# Minibinder substitutions against a Pseudonocardia nuclear transport factor 2 family protein

The target was a nuclear transport factor 2 family protein from Pseudonocardia.

Target sequence: MTMEIQQLMWVIEGLAEDFRTAVYVDRDLDRALALVTEDCEVRHVPAGTGADGRQALAHHLTGEVWPHLPDDLEFRRVTRTSDQRRVVAESAVTFTHDRELPWLLPGIAPTHRRVETTVVSVVTAKHRSRAGRTETWIRSHRSLWDHAGMLAAIGMPPAGIRTTQDLAV

Starting minibinder: SLAEEIRSGQAFITAEQQKFQGELADLQSQLAANSDKKERKRLKTRIRIVKEKLAKLDQMMAEVNAFAAQ

Predicted structure:
């Protein structure tokens, strides 16, 4: 592996972490928007929510995410792998369902139950060389998790579908 | 050349280490001066993140140096 490719992988990994920090730790809109392309795609896949484009992302974060973040939301990174264009990260995520969560559990009133789940994020980068410098942004950010398991954890298991909780017997 | 690639990688890692070492010192100073519970929690989270980044950069440098010694 060349150092050039290795450095791109390091940059992309840092970019993905910076985005997560800006969104879920700092609630820093200017930083979050600076990390993404104009036409970025953000998807919370199992919930069917997200944003297409930088302006829609701004509205999504300020209207649907930040007013609803649980105070006890925690992330712990489990593993991460990348190439020069993509990062896949697995994180353990915990929170108490003490408020409506439009981007994760749309339309579900607070159950006050604790949720522990694994979230996989897939971040795709766009690189642009200009004046001998390479600049990199997030082009796509997709979050995936076991939604049936999450619903079961809050007391709303989907009918006829086995969950991680069902298999623990 | 291989030697130039190694030096480029070392320079990149060193620059990142200096950046995050400075950020860590700043965050620790802010934490020492702050009594607000929510802000202290945010600062502690940022400090943990930066320490993890520095630990990874130390590992990356060790790997580059071990490769260079072969």
């Amino acid at each position: 592996m060349t150092m050039e490719i290795q450095q791109l992988m390091w940059v992309i990994e840092g970019l993905a972490e910076d985005f997560r920090t800006a969104v879920y730790v700092d609630r820093d809109l200017d930083r979050a928007l600076a990390l993404v392309t104009e036409d970025c795609e953000v998807r919370h896949v199992p919930a069917g929510t997200g944003a297409d484009g930088r302006q829609a992302l701004a509205h999504h974060l300020t209207g649907e995410v930040w007013p609803h973040l649980p105070d006890d939301l925690e992330f712990r990174r489990v593993t991460r792998t990348s190439d020069q264009r993509r990062v896949v990260a697995e994180s353990a995520v915990t929170f108490t369902h003490d408020r409506e969560l439009p981007w994760l559990l749309p339309g579900i009133a607070p159950t006050h139950r604790r949720v522990e789940t694994t979230v996989v994020s897939v971040v795709t980068a766009k690189h642009r060389s200009r004046a001998g410098r390479t600049e990199t942004w997030i082009r796509s950010h997709r979050s995936l998790w076991d939604h049936a398991g999450m619903l079961a954890a809050i007391g709303m298991p989907p009918a006829g579908i086995r969950t991680t909780q069902d298999l623990a017997v | 050349s291989l030697a130039e690639e190694i030096r480029s990688g070392q320079a990149f890692i060193t620059a990142e280490q200096q950046k995050f070492q400075g950020e860590l010192a700043d965050l620790q100073s802010q934490l020492a001066a702050n009594s607000d519970k929510k802000e202290r929690k945010r600062l502690k989270t940022r400090i943990r993140i930066v320490k993890e980044k520095l630990a990874k950069l130390d590992q990356m440098m060790a790997e580059v140096n071990a490769f260079a010694a072969q």

All structures and binding outcomes described here came from computation, and none was measured.

## Step 1: F12L

Binder Phe12, in helix 1, lay against target Gln7, Trp10 and Val11. With leucine there, predicted affinity fell, and the starting design remained the parent. The variant could not be placed reliably, perhaps because leucine covers less of this patch than an aromatic ring.

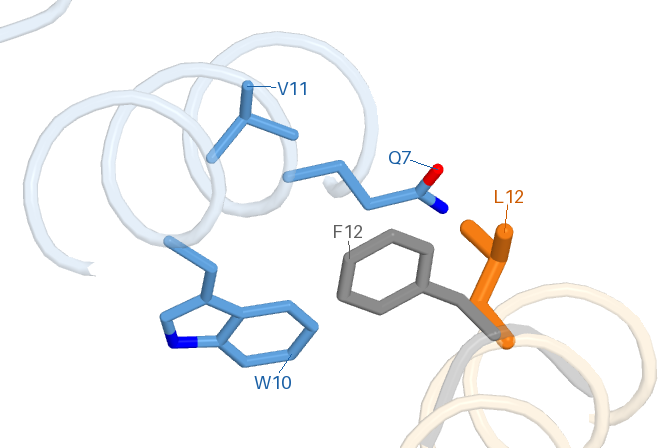
F12L overlaid on the parent's pose near target Gln7, Trp10 and Val11, with the old side chain gray, the new one orange and target residues blue. Throughout, dashed lines are the polar contacts of just the one model drawn; the discussion ignores those that don't recur across predictions.

## Step 2: I6M/F12Y

In binder helix 1, Ile6 grazed target Met3, while Phe12 covered target Gln7, Trp10 and Val11. Predicted affinity was essentially unchanged, so the parent stayed. Met6 remained marginal, Tyr12 kept target Trp10 and Val11 but not Gln7, and binder Val64 reached Trp10. Retaining a ring probably preserved most of the packing.

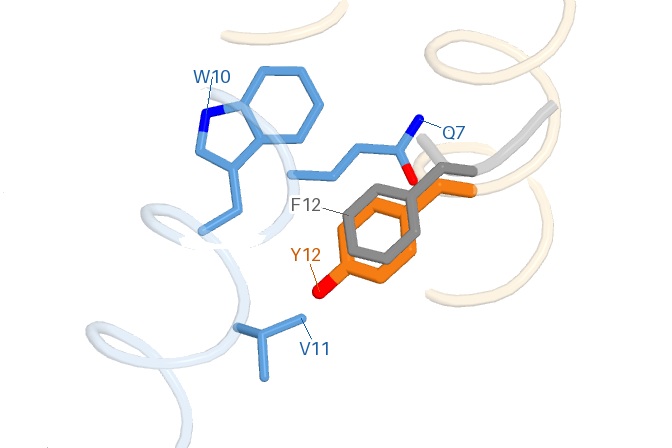
F12Y beside target Gln7, Trp10 and Val11.

## Step 3: E5I

Binder Glu5, in helix 1, rested against target Met3 and hydrogen-bonded to its backbone. Isoleucine was expected to reduce affinity and was dropped. No dependable pose emerged, possibly because a hydrocarbon side chain cannot make that hydrogen bond.

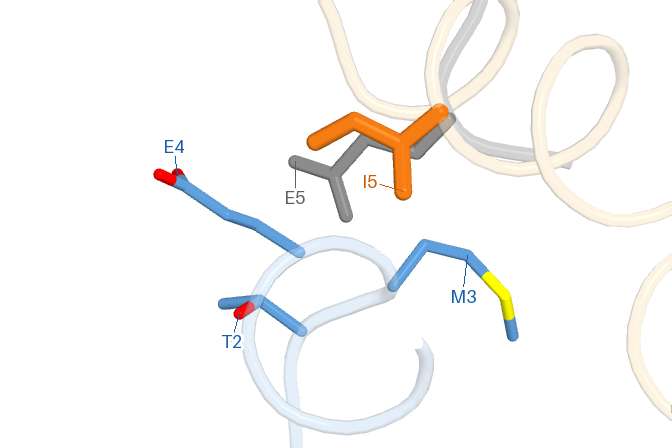
E5I overlaid on the parent's pose near target Thr2, Met3 and Glu4.

## Step 4: F20Y

Binder Phe20, in helix 1, had no consistent target contact. Tyrosine left predicted affinity about level and was not adopted. It only brushed target Asp18, so the added hydroxyl apparently found little to do.

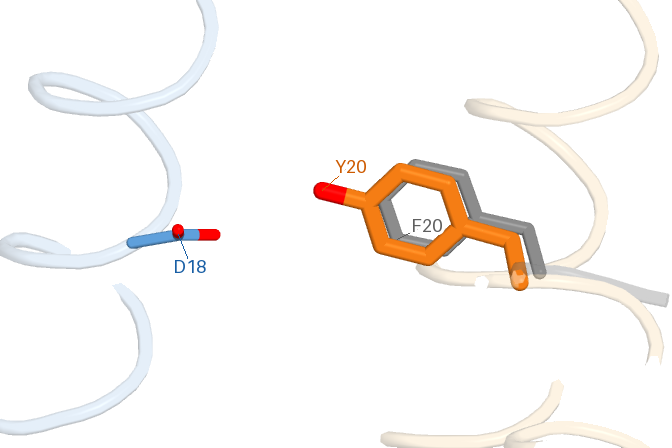
F20Y beside target Asp18.

## Step 5: K38E

Binder Lys38, in helix 2, made only glancing contact with target loop residue Asp71. Predicted affinity rose on reversing the charge, and this variant became the parent.

Glu38 had no lasting partner, so its own contacts did not explain the gain. Elsewhere, binder Glu16 gained a hydrogen bond to target Trp10, binder Lys53 settled against that ring, and binder Ile49 met target Glu17. Binder Glu5, Ser8 and Ile13 lost interactions with target Met3, Gln7 and Trp10, respectively.

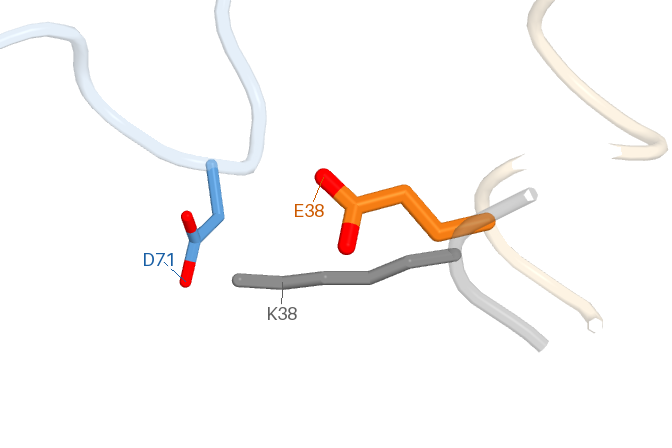
K38E beside target Asp71.

## Step 6: S8Y/I49K

Binder Ser8 in helix 1 skimmed target Gln7, and binder Ile49 in helix 2 leaned on target Glu17. The pair was expected to reduce affinity sharply and was discarded. The binding mode became uncertain. Added bulk at 8 or lost hydrophobic packing at 49 could have been responsible.

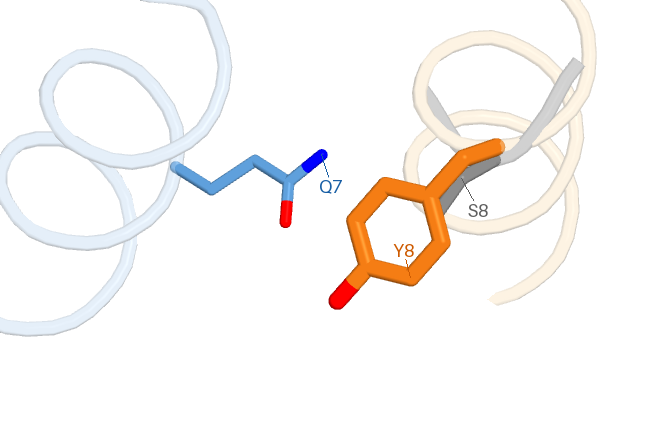
S8Y overlaid on the parent's pose near target Gln7.

## Step 7: E16Q/F67L

Binder Glu16 in helix 1 hydrogen-bonded to target Trp10, and binder Phe67 in helix 2 contacted target Met3. Predicted affinity fell steeply, leaving the parent in place. There was no trustworthy pose to inspect. An amide may accept the indole's hydrogen bond less well than a carboxylate, but the smaller side chain at 67 could also have mattered.

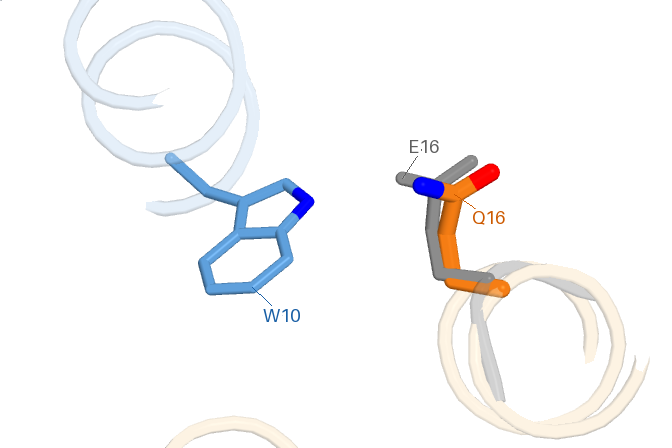
E16Q overlaid on the parent's pose near target Trp10.

## Step 8: K53L/L57I

Binder Lys53 and Leu57, a turn apart in helix 2, both lay against target Trp10, and Lys53 formed a salt bridge with target Asp18. A large fall in predicted affinity ruled the pair out. The complex was not modelled with confidence. Removing the charge and introducing a β-branched neighbor may each have disturbed the fit around the tryptophan.

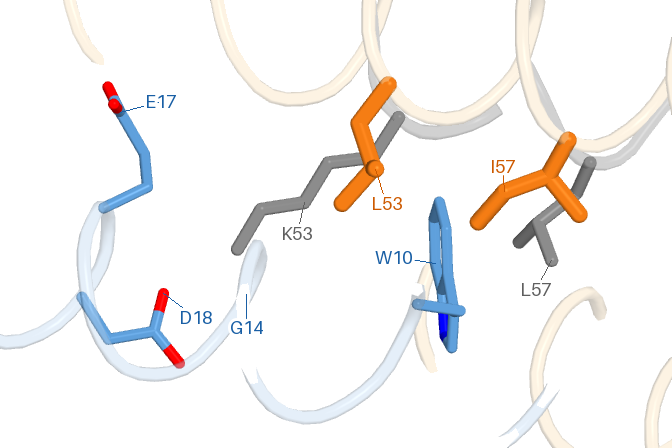
K53L/L57I overlaid on the parent's pose near target Trp10, Gly14, Glu17 and Asp18.

## Step 9: G9Q/L57Y

Binder Gly9 in helix 1 scarcely reached target Gln7, while binder Leu57 sat against target Trp10. These substitutions were expected to reduce affinity greatly and were not kept. No reliable pose was found. Tyrosine might have crowded the tryptophan, though its effect could not be separated from that of Gln9.

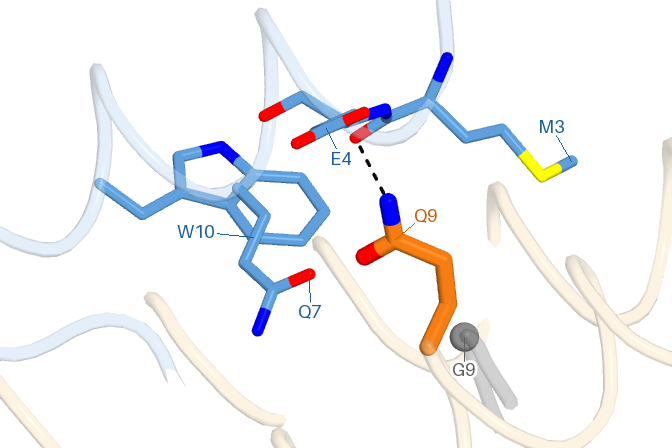
G9Q near target Met3, Glu4, Gln7 and Trp10.

## Step 10: F12H

In this parent, binder Phe12 contacted target Gln7 and Trp10. Histidine brought a steep fall in predicted affinity and was rejected. The pose was again uncertain. Together with the leucine and tyrosine variants, this suggested a preference for a large, mostly nonpolar ring, which the smaller, polar imidazole could not supply.

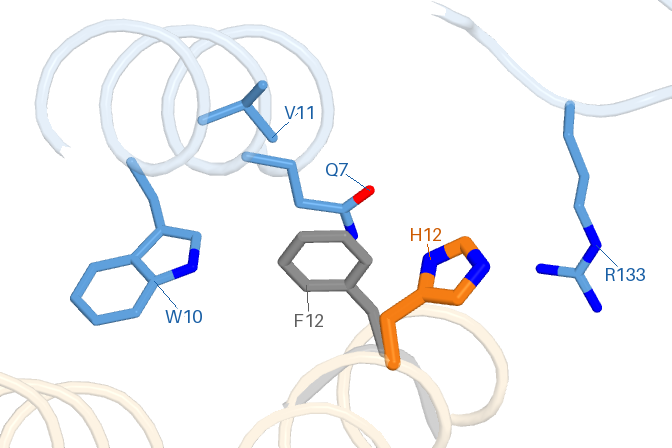
F12H overlaid on the parent's pose near target Gln7, Trp10, Val11 and Arg133.

## Step 11: K53R

Binder Lys53 touched target Trp10 and paired with target Asp18. Arginine was expected to enhance affinity and was carried forward. Arg53 stayed against Trp10 and hydrogen-bonded to its backbone, while the salt bridge disappeared, as did binder Phe67's contact with target Met3. The flat guanidinium group, with its several donors, probably suited packing and hydrogen bonding at once.

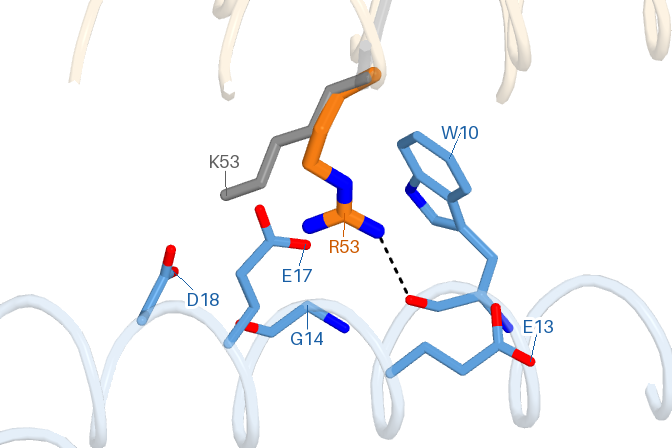
K53R among target Trp10, Glu13, Gly14, Glu17 and Asp18.

## Step 12: E38K/V50A

Neither Glu38 nor Val50, both in binder helix 2, had a persistent target contact. Predicted affinity rose, and the double variant became the parent.

The restored Lys38 formed a salt bridge with target Asp71, while Ala50 remained without a partner. The pose shifted: binder Glu5, Ser8 and Ile13 regained the interactions lost in step 5, and binder Glu16 and Phe20 left target Trp10. Neither substitution could be credited alone. Since the opposite change at 38 had also been favored, the preferred charge there may depend on the surrounding sequence and pose.

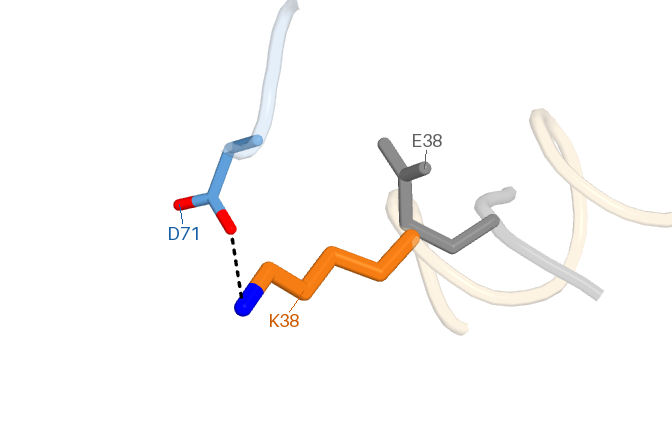
E38K beside target Asp71.

## Step 13: G9Y

Binder Gly9 lay at the fringe of target Met3, Gln7 and Trp10. With tyrosine, predicted affinity rose, giving a new parent.

Tyr9 nestled against target Met3, Gln6 and Gln7, probably filling space that glycine had left empty. Binder Ile6 also engaged Met3, and binder Glu16 recovered its packing and hydrogen bond with target Trp10. In exchange, binder Glu5 loosened from Met3, Ser8 lost its bond to Gln7, and Phe12 left target Val11.

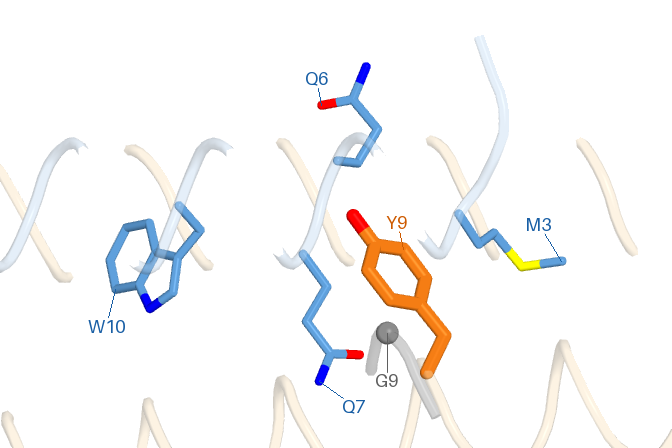
G9Y among target Met3, Gln6, Gln7 and Trp10.

## Step 14: E5A/R53Q

Binder Glu5 now only brushed target Met3, whereas binder Arg53 lay against target Trp10 and bonded to its backbone. Predicted affinity fell heavily, so the parent was retained. The variant had no convincing pose. Losing arginine's reach and charge was a plausible cause, but changing Glu5 alone had also been unfavorable earlier.

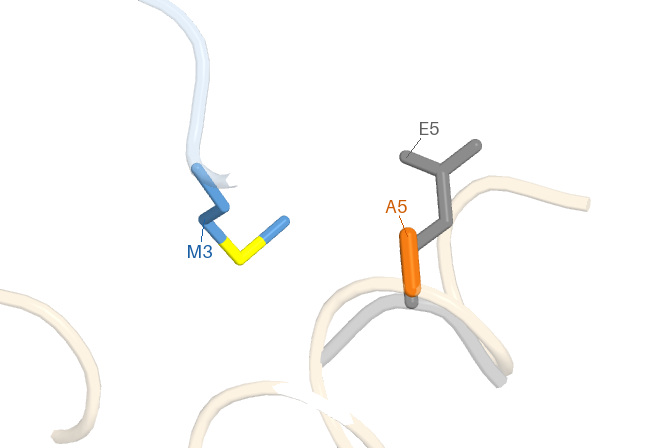
E5A overlaid on the parent's pose near target Met3.

## Step 15: E5F/E16D

Binder Glu5 was marginal to target Met3, and binder Glu16 both touched and hydrogen-bonded to target Trp10. This combination was expected to reduce affinity severely and was set aside. Its placement was unreliable. Aspartate may have been too short to reach the tryptophan, or phenylalanine poorly suited to position 5.

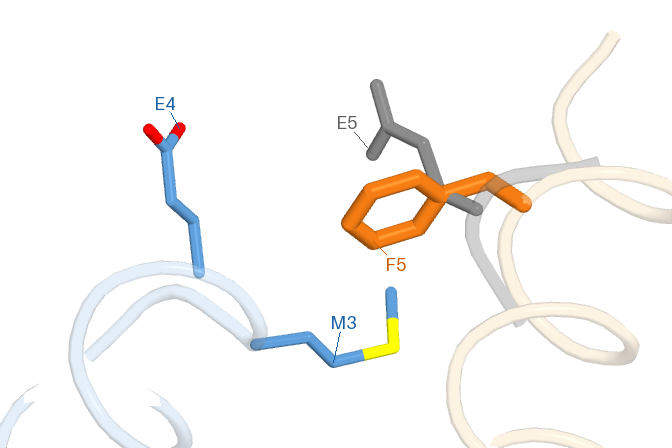
E5F overlaid on the parent's pose near target Met3 and Glu4.

## Step 16: Y9R

Binder Tyr9 covered target Met3, Gln6 and Gln7. Predicted affinity fell with arginine, and tyrosine stayed. Arg9 still met Met3 and Gln6 but missed Gln7, suggesting that a flexible, charged chain fitted this uncharged patch less well than a broad ring.

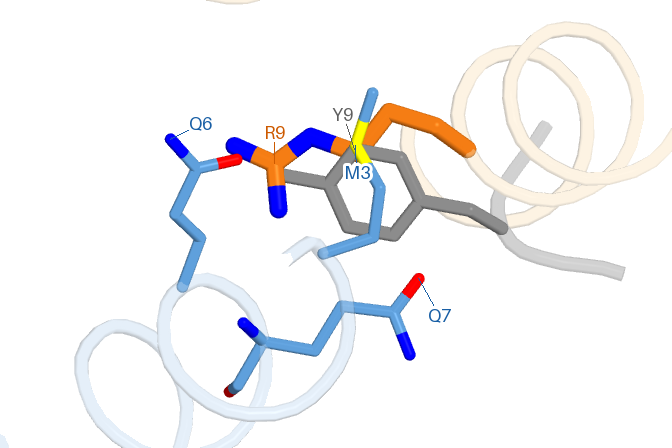
Y9R beside target Met3, Gln6 and Gln7.

## Step 17: I49E

Binder Ile49 rested on target Glu17. Glutamate was expected to reduce affinity and was not retained.

Glu49 gained a salt bridge with target Arg20 and a hydrogen bond to target Thr21, but placed its negative charge near Glu17. Binder Arg53 traded its backbone bond to target Trp10 for one to Gly14 and a salt bridge with Asp18, and binder Arg46 pressed against target Asp26. Repulsion and the displaced Arg53 bond may have outweighed the new polar contacts.

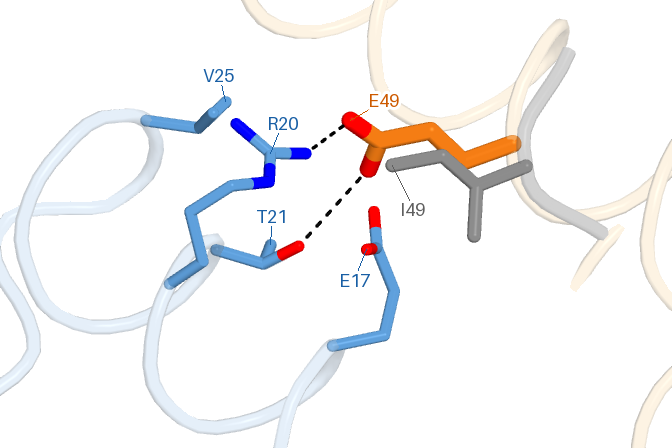
I49E among target Glu17, Arg20, Thr21 and Val25.

## Step 18: K41R

Binder Lys41, in helix 2, formed a salt bridge with Glu74 on a target strand. Arginine made no appreciable difference to predicted affinity, and lysine was kept. Arg41 instead hydrogen-bonded to the backbone of target Asp71, apparently an even exchange.

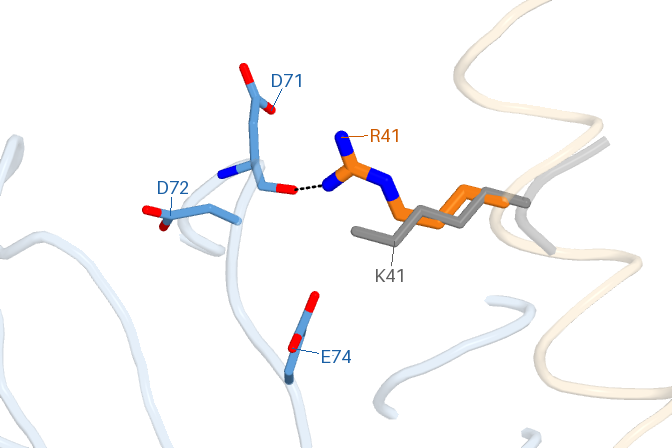
K41R near target Asp71, Asp72 and Glu74.

## Final design

The best design came from step 13 and differed from the start by G9Y/V50A/K53R. Its interface was modelled with confidence, and its predicted affinity was far above the starting design's.

Final sequence: SLAEEIRSYQAFITAEQQKFQGELADLQSQLAANSDKKERKRLKTRIRIAKERLAKLDQMMAEVNAFAAQ

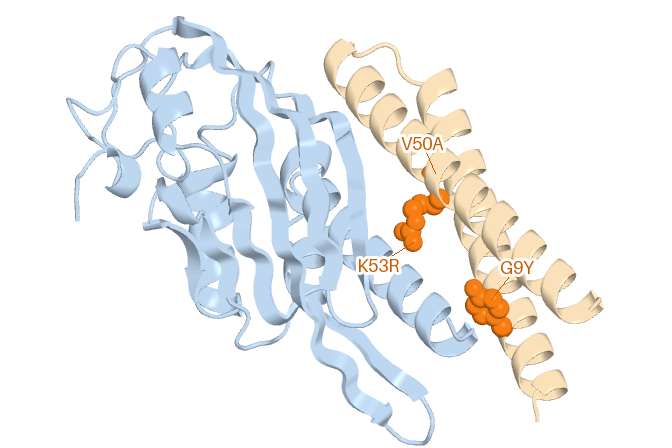
The final complex, with the target pale blue, the binder pale orange and side chains that differ from the start as orange spheres.

## What the predictions favored

The interface centered on target Trp10, enclosed by binder Phe12, Glu16, Phe20, Arg53, Lys56, Leu57 and Met60. The predictions favored a large aromatic ring at binder position 12 and arginine at 53. They also supported keeping Glu16 and Leu57, although these were only changed in pairs. Nearby, target Met3, Gln6 and Gln7 were best served by tyrosine at binder position 9, with binder Ile6 also on Met3.

Further along, binder Ile49 lay against target Glu17, and binder Arg42, Thr45 and Arg46 covered target Val25. Basic side chains met the acidic edge: binder Arg42 and Arg46 paired with target Asp26, Lys41 with Glu74, and Lys38 with Asp71. Positions 42, 45 and 46 went untested, 41 accepted lysine or arginine, and the charge preference at 38 was unresolved.

The predictions argued against leucine or histidine at binder position 12, arginine in place of Tyr9, and a negative charge at 49 beside target Glu17. Every variant that replaced binder Glu5 also lowered predicted affinity, so even that lightly contacting residue appeared worth keeping.